Designing a nanobody against the bacterial toxin RelE

The nanobody covers a largely helical surface of RelE, a bacterial addiction module toxin, along with part of a neighbouring strand and nearby loops. All structures and outcomes here are computed predictions, untested by experiment.

Target sequence: MPSRRKTRVFKTSRFSRDAKKARISDVDLCEAIAQAMAGQADDLGGGVFKKRLNDNMHRSIVLAKGGRYWVYEYLFAKKDRDNIEPDELVAFRLLVKSYAGLTDLQIAQLVRAKHFVEICHDDTA

Starting nanobody sequence: EVQLVESGGGLVQPGRSLTLSCAASGFTSDSFITGWYRQAPGKQRELVAAIIFFITFYADSVKGRFTISRDNAKNSIYLQMNSLRPEDTALYYCAAFGLRSHRFKLYWGQGTQVTVSS

Computed backbone of the complex, before any changes:
Amino acid sequence: MPSRRKTRVFKTSRFSRDAKKARISDVDLCEAIAQAMAGQADDLGGGVFKKRLNDNMHRSIVLAKGGRYWVYEYLFAKKDRDNIEPDELVAFRLLVKSYAGLTDLQIAQLVRAKHFVEICHDDTA
Amino acid sequence: EVQLVESGGGLVQPGRSLTLSCAASGFTSDSFITGWYRQAPGKQRELVAAIIFFITFYADSVKGRFTISRDNAKNSIYLQMNSLRPEDTALYYCAAFGLRSHRFKLYWGQGTQVTVSS
């Protein structure tokens, strides 16, 4: 029997605080991941994506682990900067490599310790 | 300002051990990931080991031989290197990733040389 595939989406604790300040809801973040999976995001390579949020007033850097796990890592307002710098992109790619090595148990530990917040629960009745 | 200073490198024979230390200053709670990287002559800099919050992490080539640890009270990161091999010869860098002034930054130390030779 094939196991059921499930997309899992997380925010870092810092991203969660920044999203709250920007009034970006979890519902908006979940829709944005669905759009990114459909190709509606800038693929920056190495598992790093840039996604427009909040009627294009904000941008997020989202890190994809194996296409099934997505981590919202960094939020910035378009009015403050247009893009990340090349050295920042190098750093995000290294972070993706680190996240790729995490086991499901280790991710659960990060959630329990409140370093990650899981969203987009696929709770169909 | 963030500063990272490595120490503990040297010349050792194969099979021996070394401990690298990294003294960190200027870090805030926004620094999430610390680690060790290495660069051998003519090669790209590669990850050796990292700590993501409290979770440790190793390149396949060093698993079972190297141990990363962090002492938050001393603001220090350590790499215990056992069963050293000639292919471990490299300049070893301490690194940290984090947000500072609304930018995601990667910080490097100056590096400490490890040479494993007969």

Numbering is sequential along each chain, not by an antibody scheme. Initially, the binder's CDR2 loop lies across the target from Ser98 to His115, while CDR3 reaches target Arg14, Tyr74 and the helix around Ala91, with CDR1 alongside. Each candidate is made from the best design so far, called the parent, and compared with it. Replacements carry forward only where stated.

With I55R in place, the nanobody is predicted to bind worse. In CDR2, Ile55 rests against target Leu102, Gln106 and Leu110. Arginine gives up that patch and hydrogen bonds to the backbone of target Gly101, and the binder shifts. A long, charged side chain probably suits the two leucines poorly.

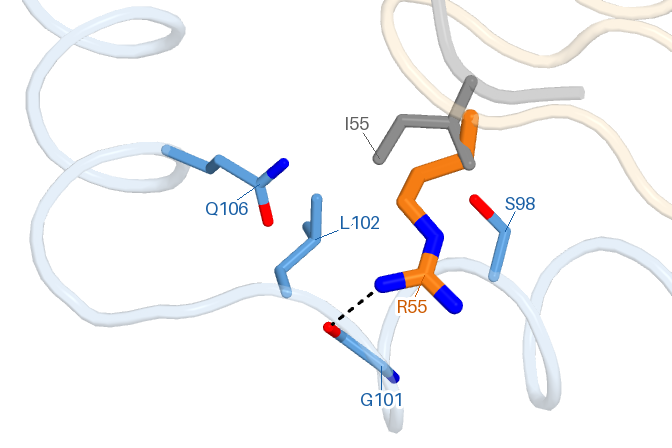
I55R near target Gly101, Leu102 and Gln106, with the old binder laid onto the new pose, the old side chain gray, the new one orange and target residues blue. Only one of the repeated predictions is pictured each time, with dashes for its possible hydrogen bonds; only those that persist from model to model count as bonds in the text.

Engineered into the parent, I55V/L99F tightens predicted binding, and both replacements carry forward. Val55 keeps target Gln106 and Leu110 and trades Leu102 for Gln109, while binder Thr56 gains a backbone hydrogen bond to target Gln106. In CDR3, Phe99 meets target Arg14 and Tyr74 as leucine did, but offers their flat groups an aromatic face. Either change could account for the gain.

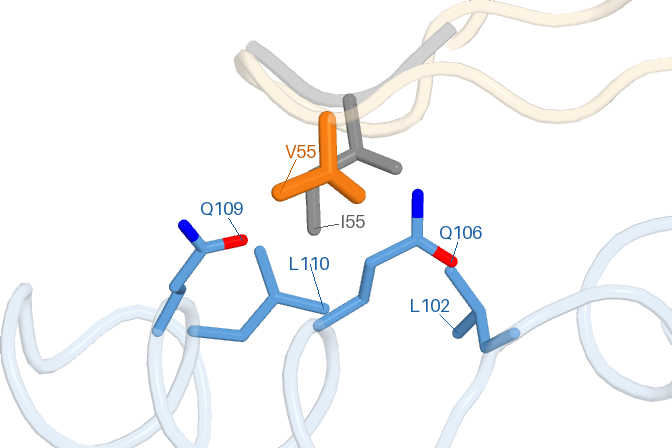
I55V among target Leu102, Gln106, Gln109 and Leu110.

The F99D candidate looks like a worse binder than the parent in the prediction. Aspartate forms a salt bridge with target Arg14 but loses the ring's packing against both Arg14 and Tyr74. The charge pair apparently does not repay the lost surface contact.

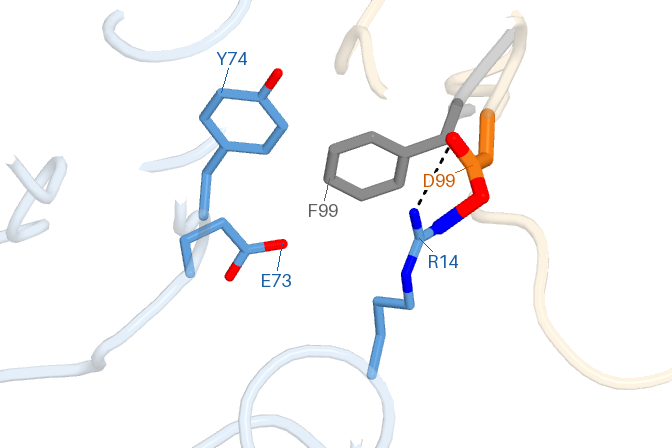
F99D beside target Arg14, Glu73 and Tyr74.

F104L in CDR3 is computed to favor binding and joins the parent. Leucine still sits against target Ala91 and Phe92, though here it lacks phenylalanine's contact with target Leu95 and backbone hydrogen bond to Glu88. Binder Lys105 also loses its salt bridge to target Asp87. These losses do not explain the improvement.

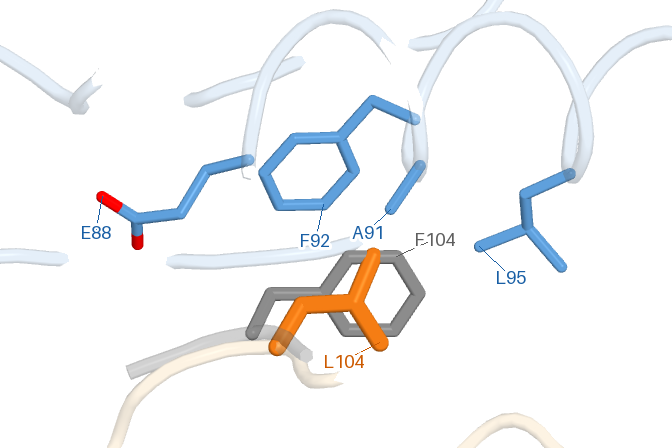
F104L with target Glu88, Ala91, Phe92 and Leu95.

With F53S in place, the nanobody is expected to bind less well. Phe53 in CDR2 lies against target Leu110 and His115, whereas serine only grazes Ala113. Neighbouring binder Phe54 also loses target Gln109 and Leu110, suggesting that the ring at 53 both covers nonpolar surface and helps seat the loop.

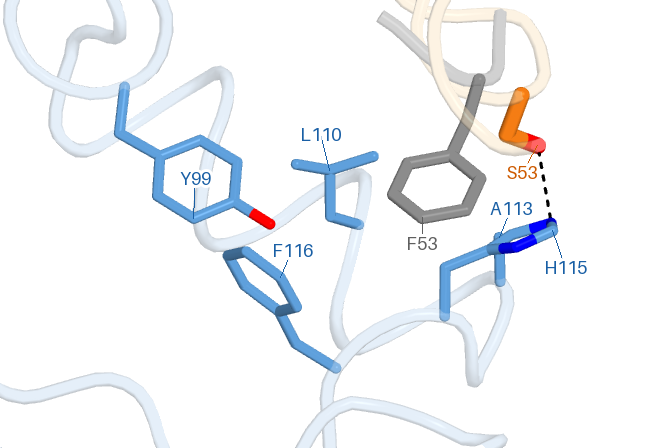
F53S near target Leu110, Ala113 and His115.

Introducing I33T/F54P greatly loosens modelled binding. Thr33 in CDR1 keeps isoleucine's contact with target Leu95. Phe54 spans target Gln109, Leu110, Ala113 and His115, of which proline retains only Ala113. Lost packing and a constrained CDR2 backbone are plausible causes, although the more polar threonine may contribute.

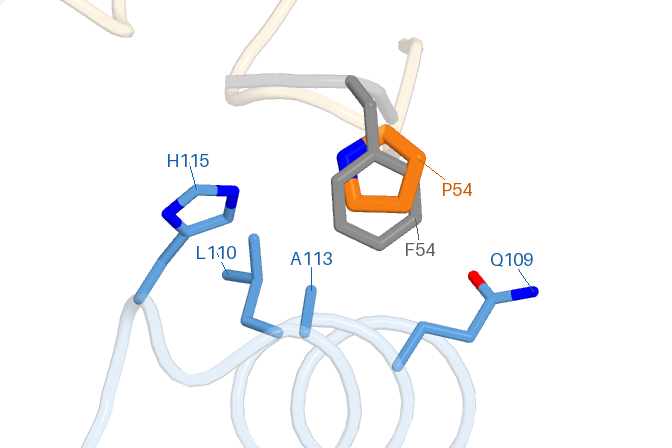
F54P beside target Gln109, Leu110, Ala113 and His115.

The F99P candidate is predicted to be a far worse binder than the parent. Proline touches target Arg14 but loses Tyr74, and binder Phe32, Val55 and Leu104 lose packing too. Aspartate also gave up the tyrosine, so the larger penalty here may reflect proline's restriction of the CDR3 backbone.

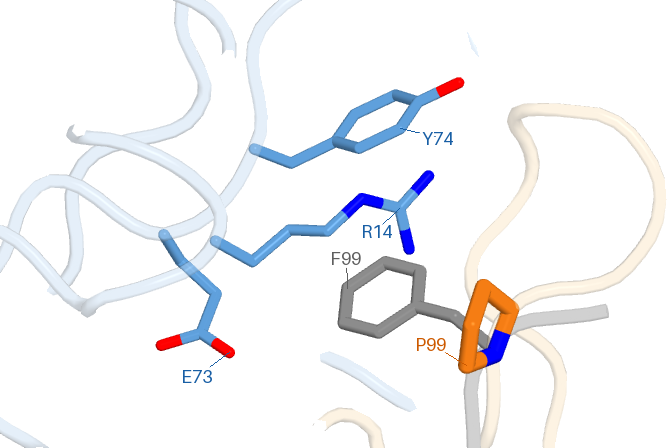
F99P with target Arg14, Glu73 and Tyr74.

F99E/L104V in CDR3 strongly disfavors computed binding. Glu99 stays against target Tyr74 and makes a backbone hydrogen bond to Arg14, but brings a negative charge close to target Glu73. Val104 keeps target Phe92 and exchanges Ala91 for Tyr74 and Glu88. Repulsion and rearranged hydrogen bonds along the loop may both matter, and neither replacement is isolated.

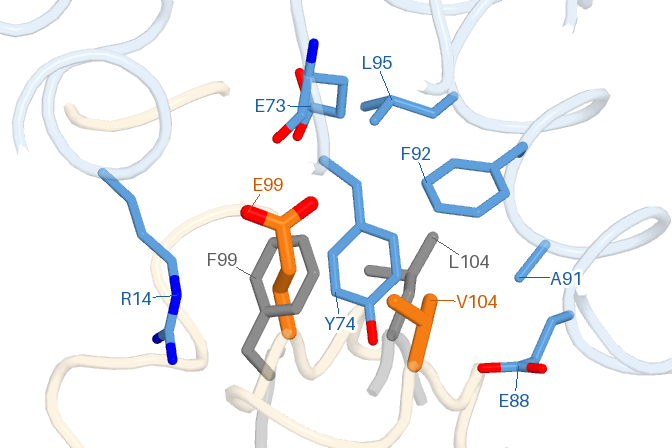
F99E/L104V among target Arg14, Glu73, Tyr74, Glu88 and Phe92.

With F54I in place, predicted binding is about the same, and the parent stays. Isoleucine touches only target His115, giving up Gln109, Leu110 and Ala113. The ring's broad coverage thus seems dispensable with another sizeable hydrophobic residue here, and lost contacts at 54 are unlikely to explain I33T/F54P alone.

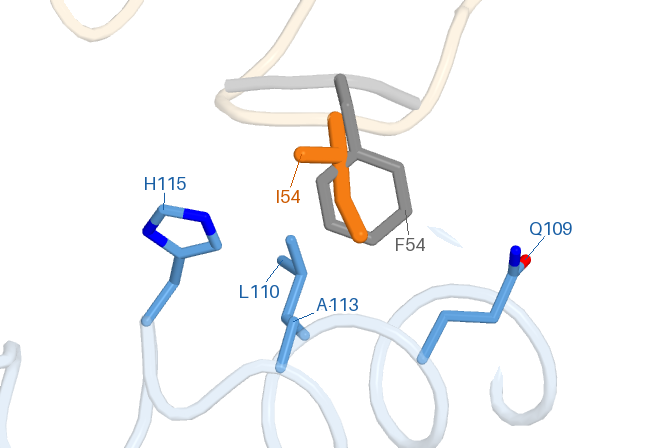
F54I near target Gln109, Leu110, Ala113 and His115.

Built into the parent, F32P/F97R sharply weakens expected binding. Proline in CDR1 removes the contact of Phe32 with target Leu95. Arg97 in CDR3 keeps target Leu94 and Leu95, loses Ala91 and hydrogen bonds to Ser98. Placing a charge beside leucines may be costly, as may constraining CDR1.

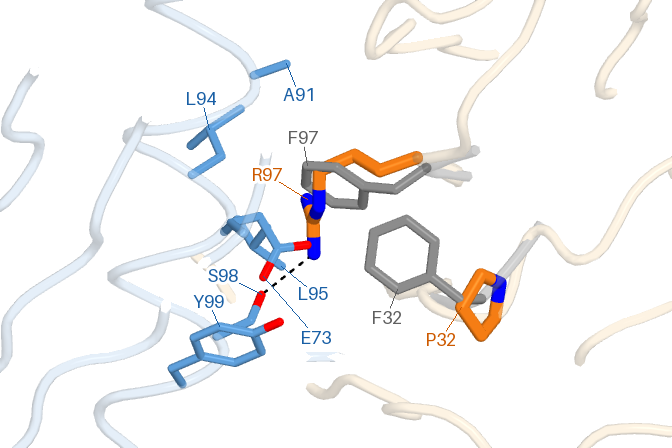
F32P/F97R with target Ala91, Leu94, Leu95 and Ser98.

The V55Q/H102M candidate is modelled as a far worse binder than the parent. Gln55 leaves valine's place against target Gln109 and Leu110, hydrogen bonding to Gln106 and the Gly101 backbone as the pose shifts. In CDR3, Met102 keeps the backbone bond to target Tyr74 but lacks histidine's hydrogen bonds to Arg14 and the Leu75 backbone. Either loss could be responsible.

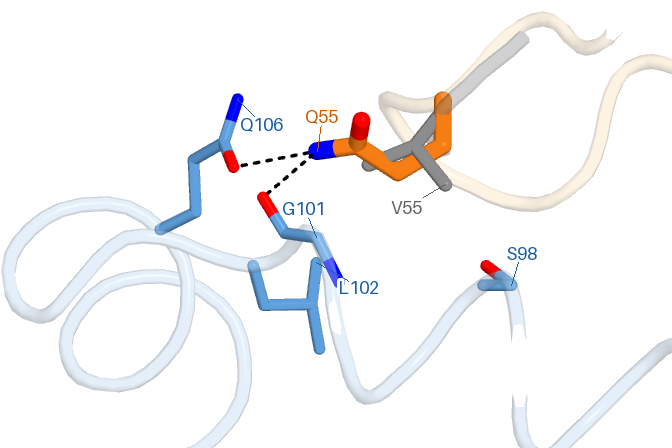
V55Q near target Ser98, Gly101 and Gln106, with the old binder laid onto the new pose.

F57N in CDR2 has an essentially neutral influence on predicted binding and is not kept. Asparagine lies against target Gly101, as phenylalanine does, and adds a hydrogen bond to the target Ser98 backbone. This position does not appear to need a ring.

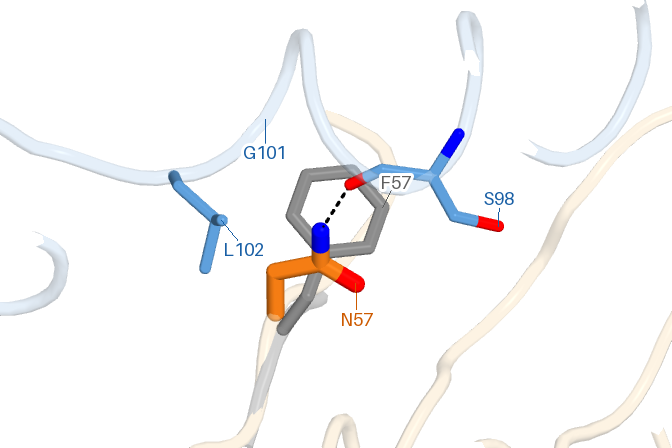
F57N beside target Ser98, Gly101 and Leu102.

With F54S/L104R in place, the nanobody is expected to bind far worse. Ser54 only brushes the patch around target Leu110 and His115 that phenylalanine covers. Arg104 keeps target Phe92, leaves Ala91 and reaches Tyr74, forming a salt bridge with Glu73. That charge pair seems insufficient to offset the nonpolar packing lost across the two sites.

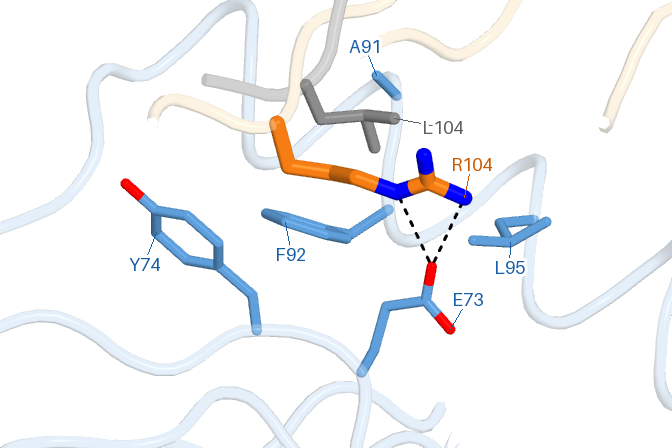
L104R among target Glu73, Tyr74, Ala91 and Phe92.

Engineered into the parent, V55Q/F99R greatly loosens computed binding. Gln55 again leaves target Leu110 to hydrogen bond with Gly101 and Gln106, and again the binder moves. Arg99 preserves contact with target Arg14 and Tyr74, but sets its positive charge beside that of Arg14. Both displacement and repulsion plausibly contribute.

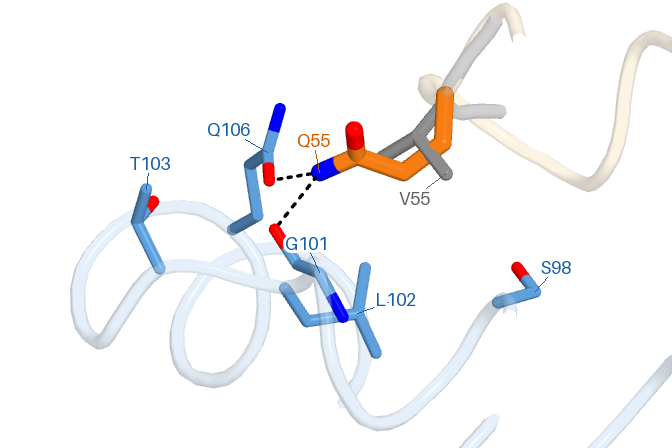
V55Q with target Gly101, Leu102 and Gln106, the old binder overlaid on the new pose.

The F57I/F97I candidate looks like a better binder in the prediction and becomes the parent. Ile57 extends from target Gly101 to Ser98 and Leu102. Ile97 only skims target Ala91, Leu94 and Leu95, where phenylalanine made fuller contact, while binder framework residue Tyr37 now meets target Leu94. The added packing may explain the gain, but neither replacement can be credited alone.

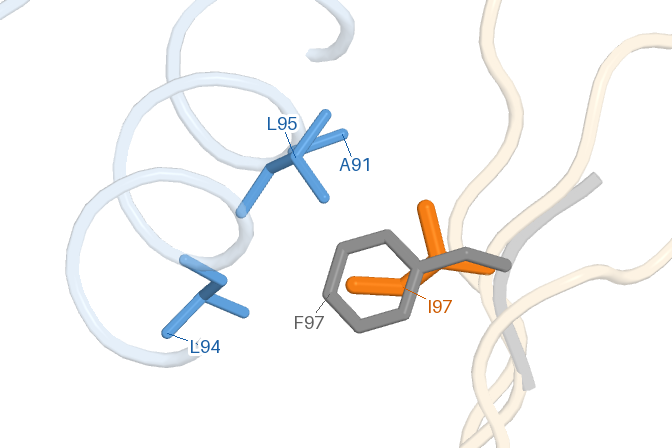
F97I near target Ala91, Leu94 and Leu95.

R103K in CDR3 makes little difference to modelled binding and is not carried forward. Like arginine, lysine lies against target Arg81 and Glu88. It adds a salt bridge to target Glu85, but remains a positive charge near Arg81, which may be why little changes.

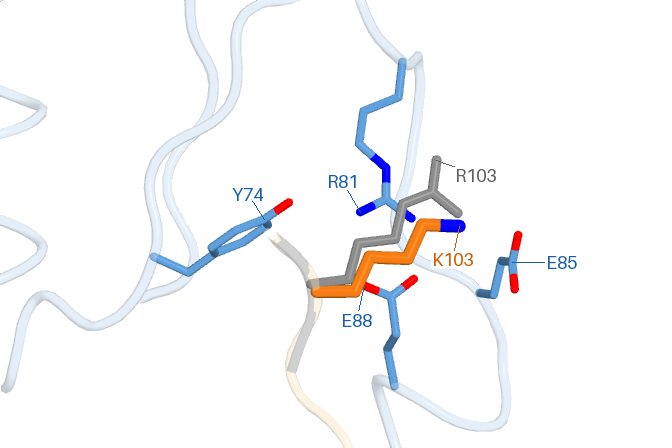
R103K beside target Arg81, Glu85 and Glu88.

With F53N/I97P in place, the nanobody is predicted to bind far worse. Asn53 hardly reaches target Leu110 and His115, and binder Phe54 loses both as well, echoing F53S. Pro97 contacts target Leu94 and Leu95 more fully than isoleucine, yet may strain the base of CDR3. Their separate costs are unknown.

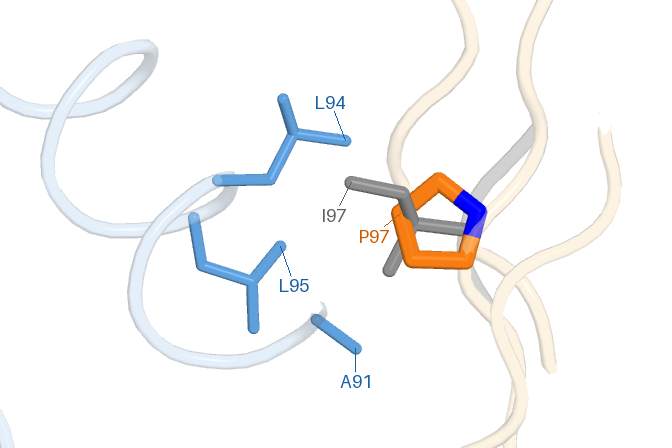
I97P with target Ala91, Leu94 and Leu95.

Introducing I52V/I97V roughly preserves expected binding, leaving the parent unchanged. Val52 in CDR2 gives up target Ser98 but holds Tyr99 and Leu102, while Val97 settles against target Leu95, which isoleucine only skims. Together, these smaller branched side chains seem to supply comparable nonpolar packing.

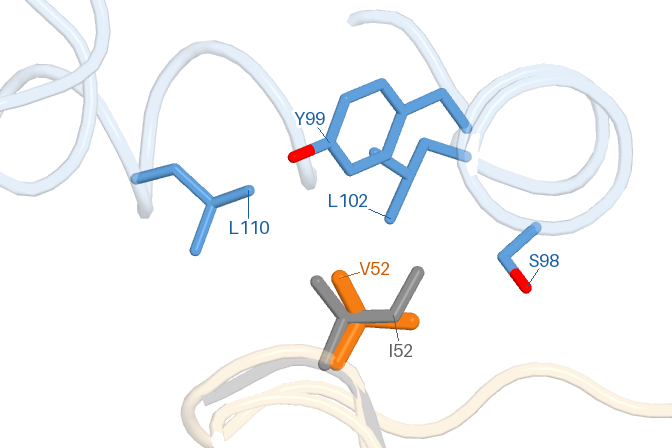
I52V among target Ser98, Tyr99 and Leu102.

The best design overall carries I55V/F57I/F97I/L99F/F104L. It is predicted to bind far better than the starting nanobody, and its interface is modelled with confidence.

Final nanobody sequence: EVQLVESGGGLVQPGRSLTLSCAASGFTSDSFITGWYRQAPGKQRELVAAIIFFVTIYADSVKGRFTISRDNAKNSIYLQMNSLRPEDTALYYCAAIGFRSHRLKLYWGQGTQVTVSS

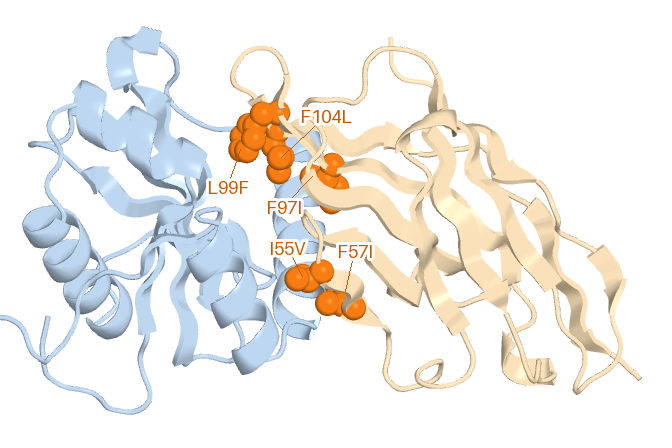
The final complex, with RelE pale blue, the nanobody pale orange and side chains that differ from the start as orange spheres.

The predictions favor a binder that covers RelE's helices with nonpolar side chains. In CDR2, that means Phe53 against target Leu110 and His115, a compact hydrophobic residue such as Val55 beside target Gln106 and Leu110, and isoleucine or valine at 52 against target Tyr99 and Leu102. Binder position 54 accepts phenylalanine or isoleucine. Position 57 tolerates asparagine, though the best design pairs isoleucine there with isoleucine at 97.

In CDR3, the predictions favor Phe99 against target Arg14 and Tyr74, and leucine over phenylalanine at 104 against target Ala91 and Phe92. The best design also retains binder His102, which hydrogen bonds to target Arg14, and covers target Leu94 and Leu95 with CDR1 and framework residues.

Single replacements argue against serine at binder position 53, arginine at 55, and aspartate or proline at 99. Paired replacements argue less directly against glutamine at 55, glutamate or arginine at 99, arginine at 97 or 104, and proline at 32, 54 or 97. On this surface, trading nonpolar packing for a new salt bridge or side-chain hydrogen bond is generally predicted to weaken binding.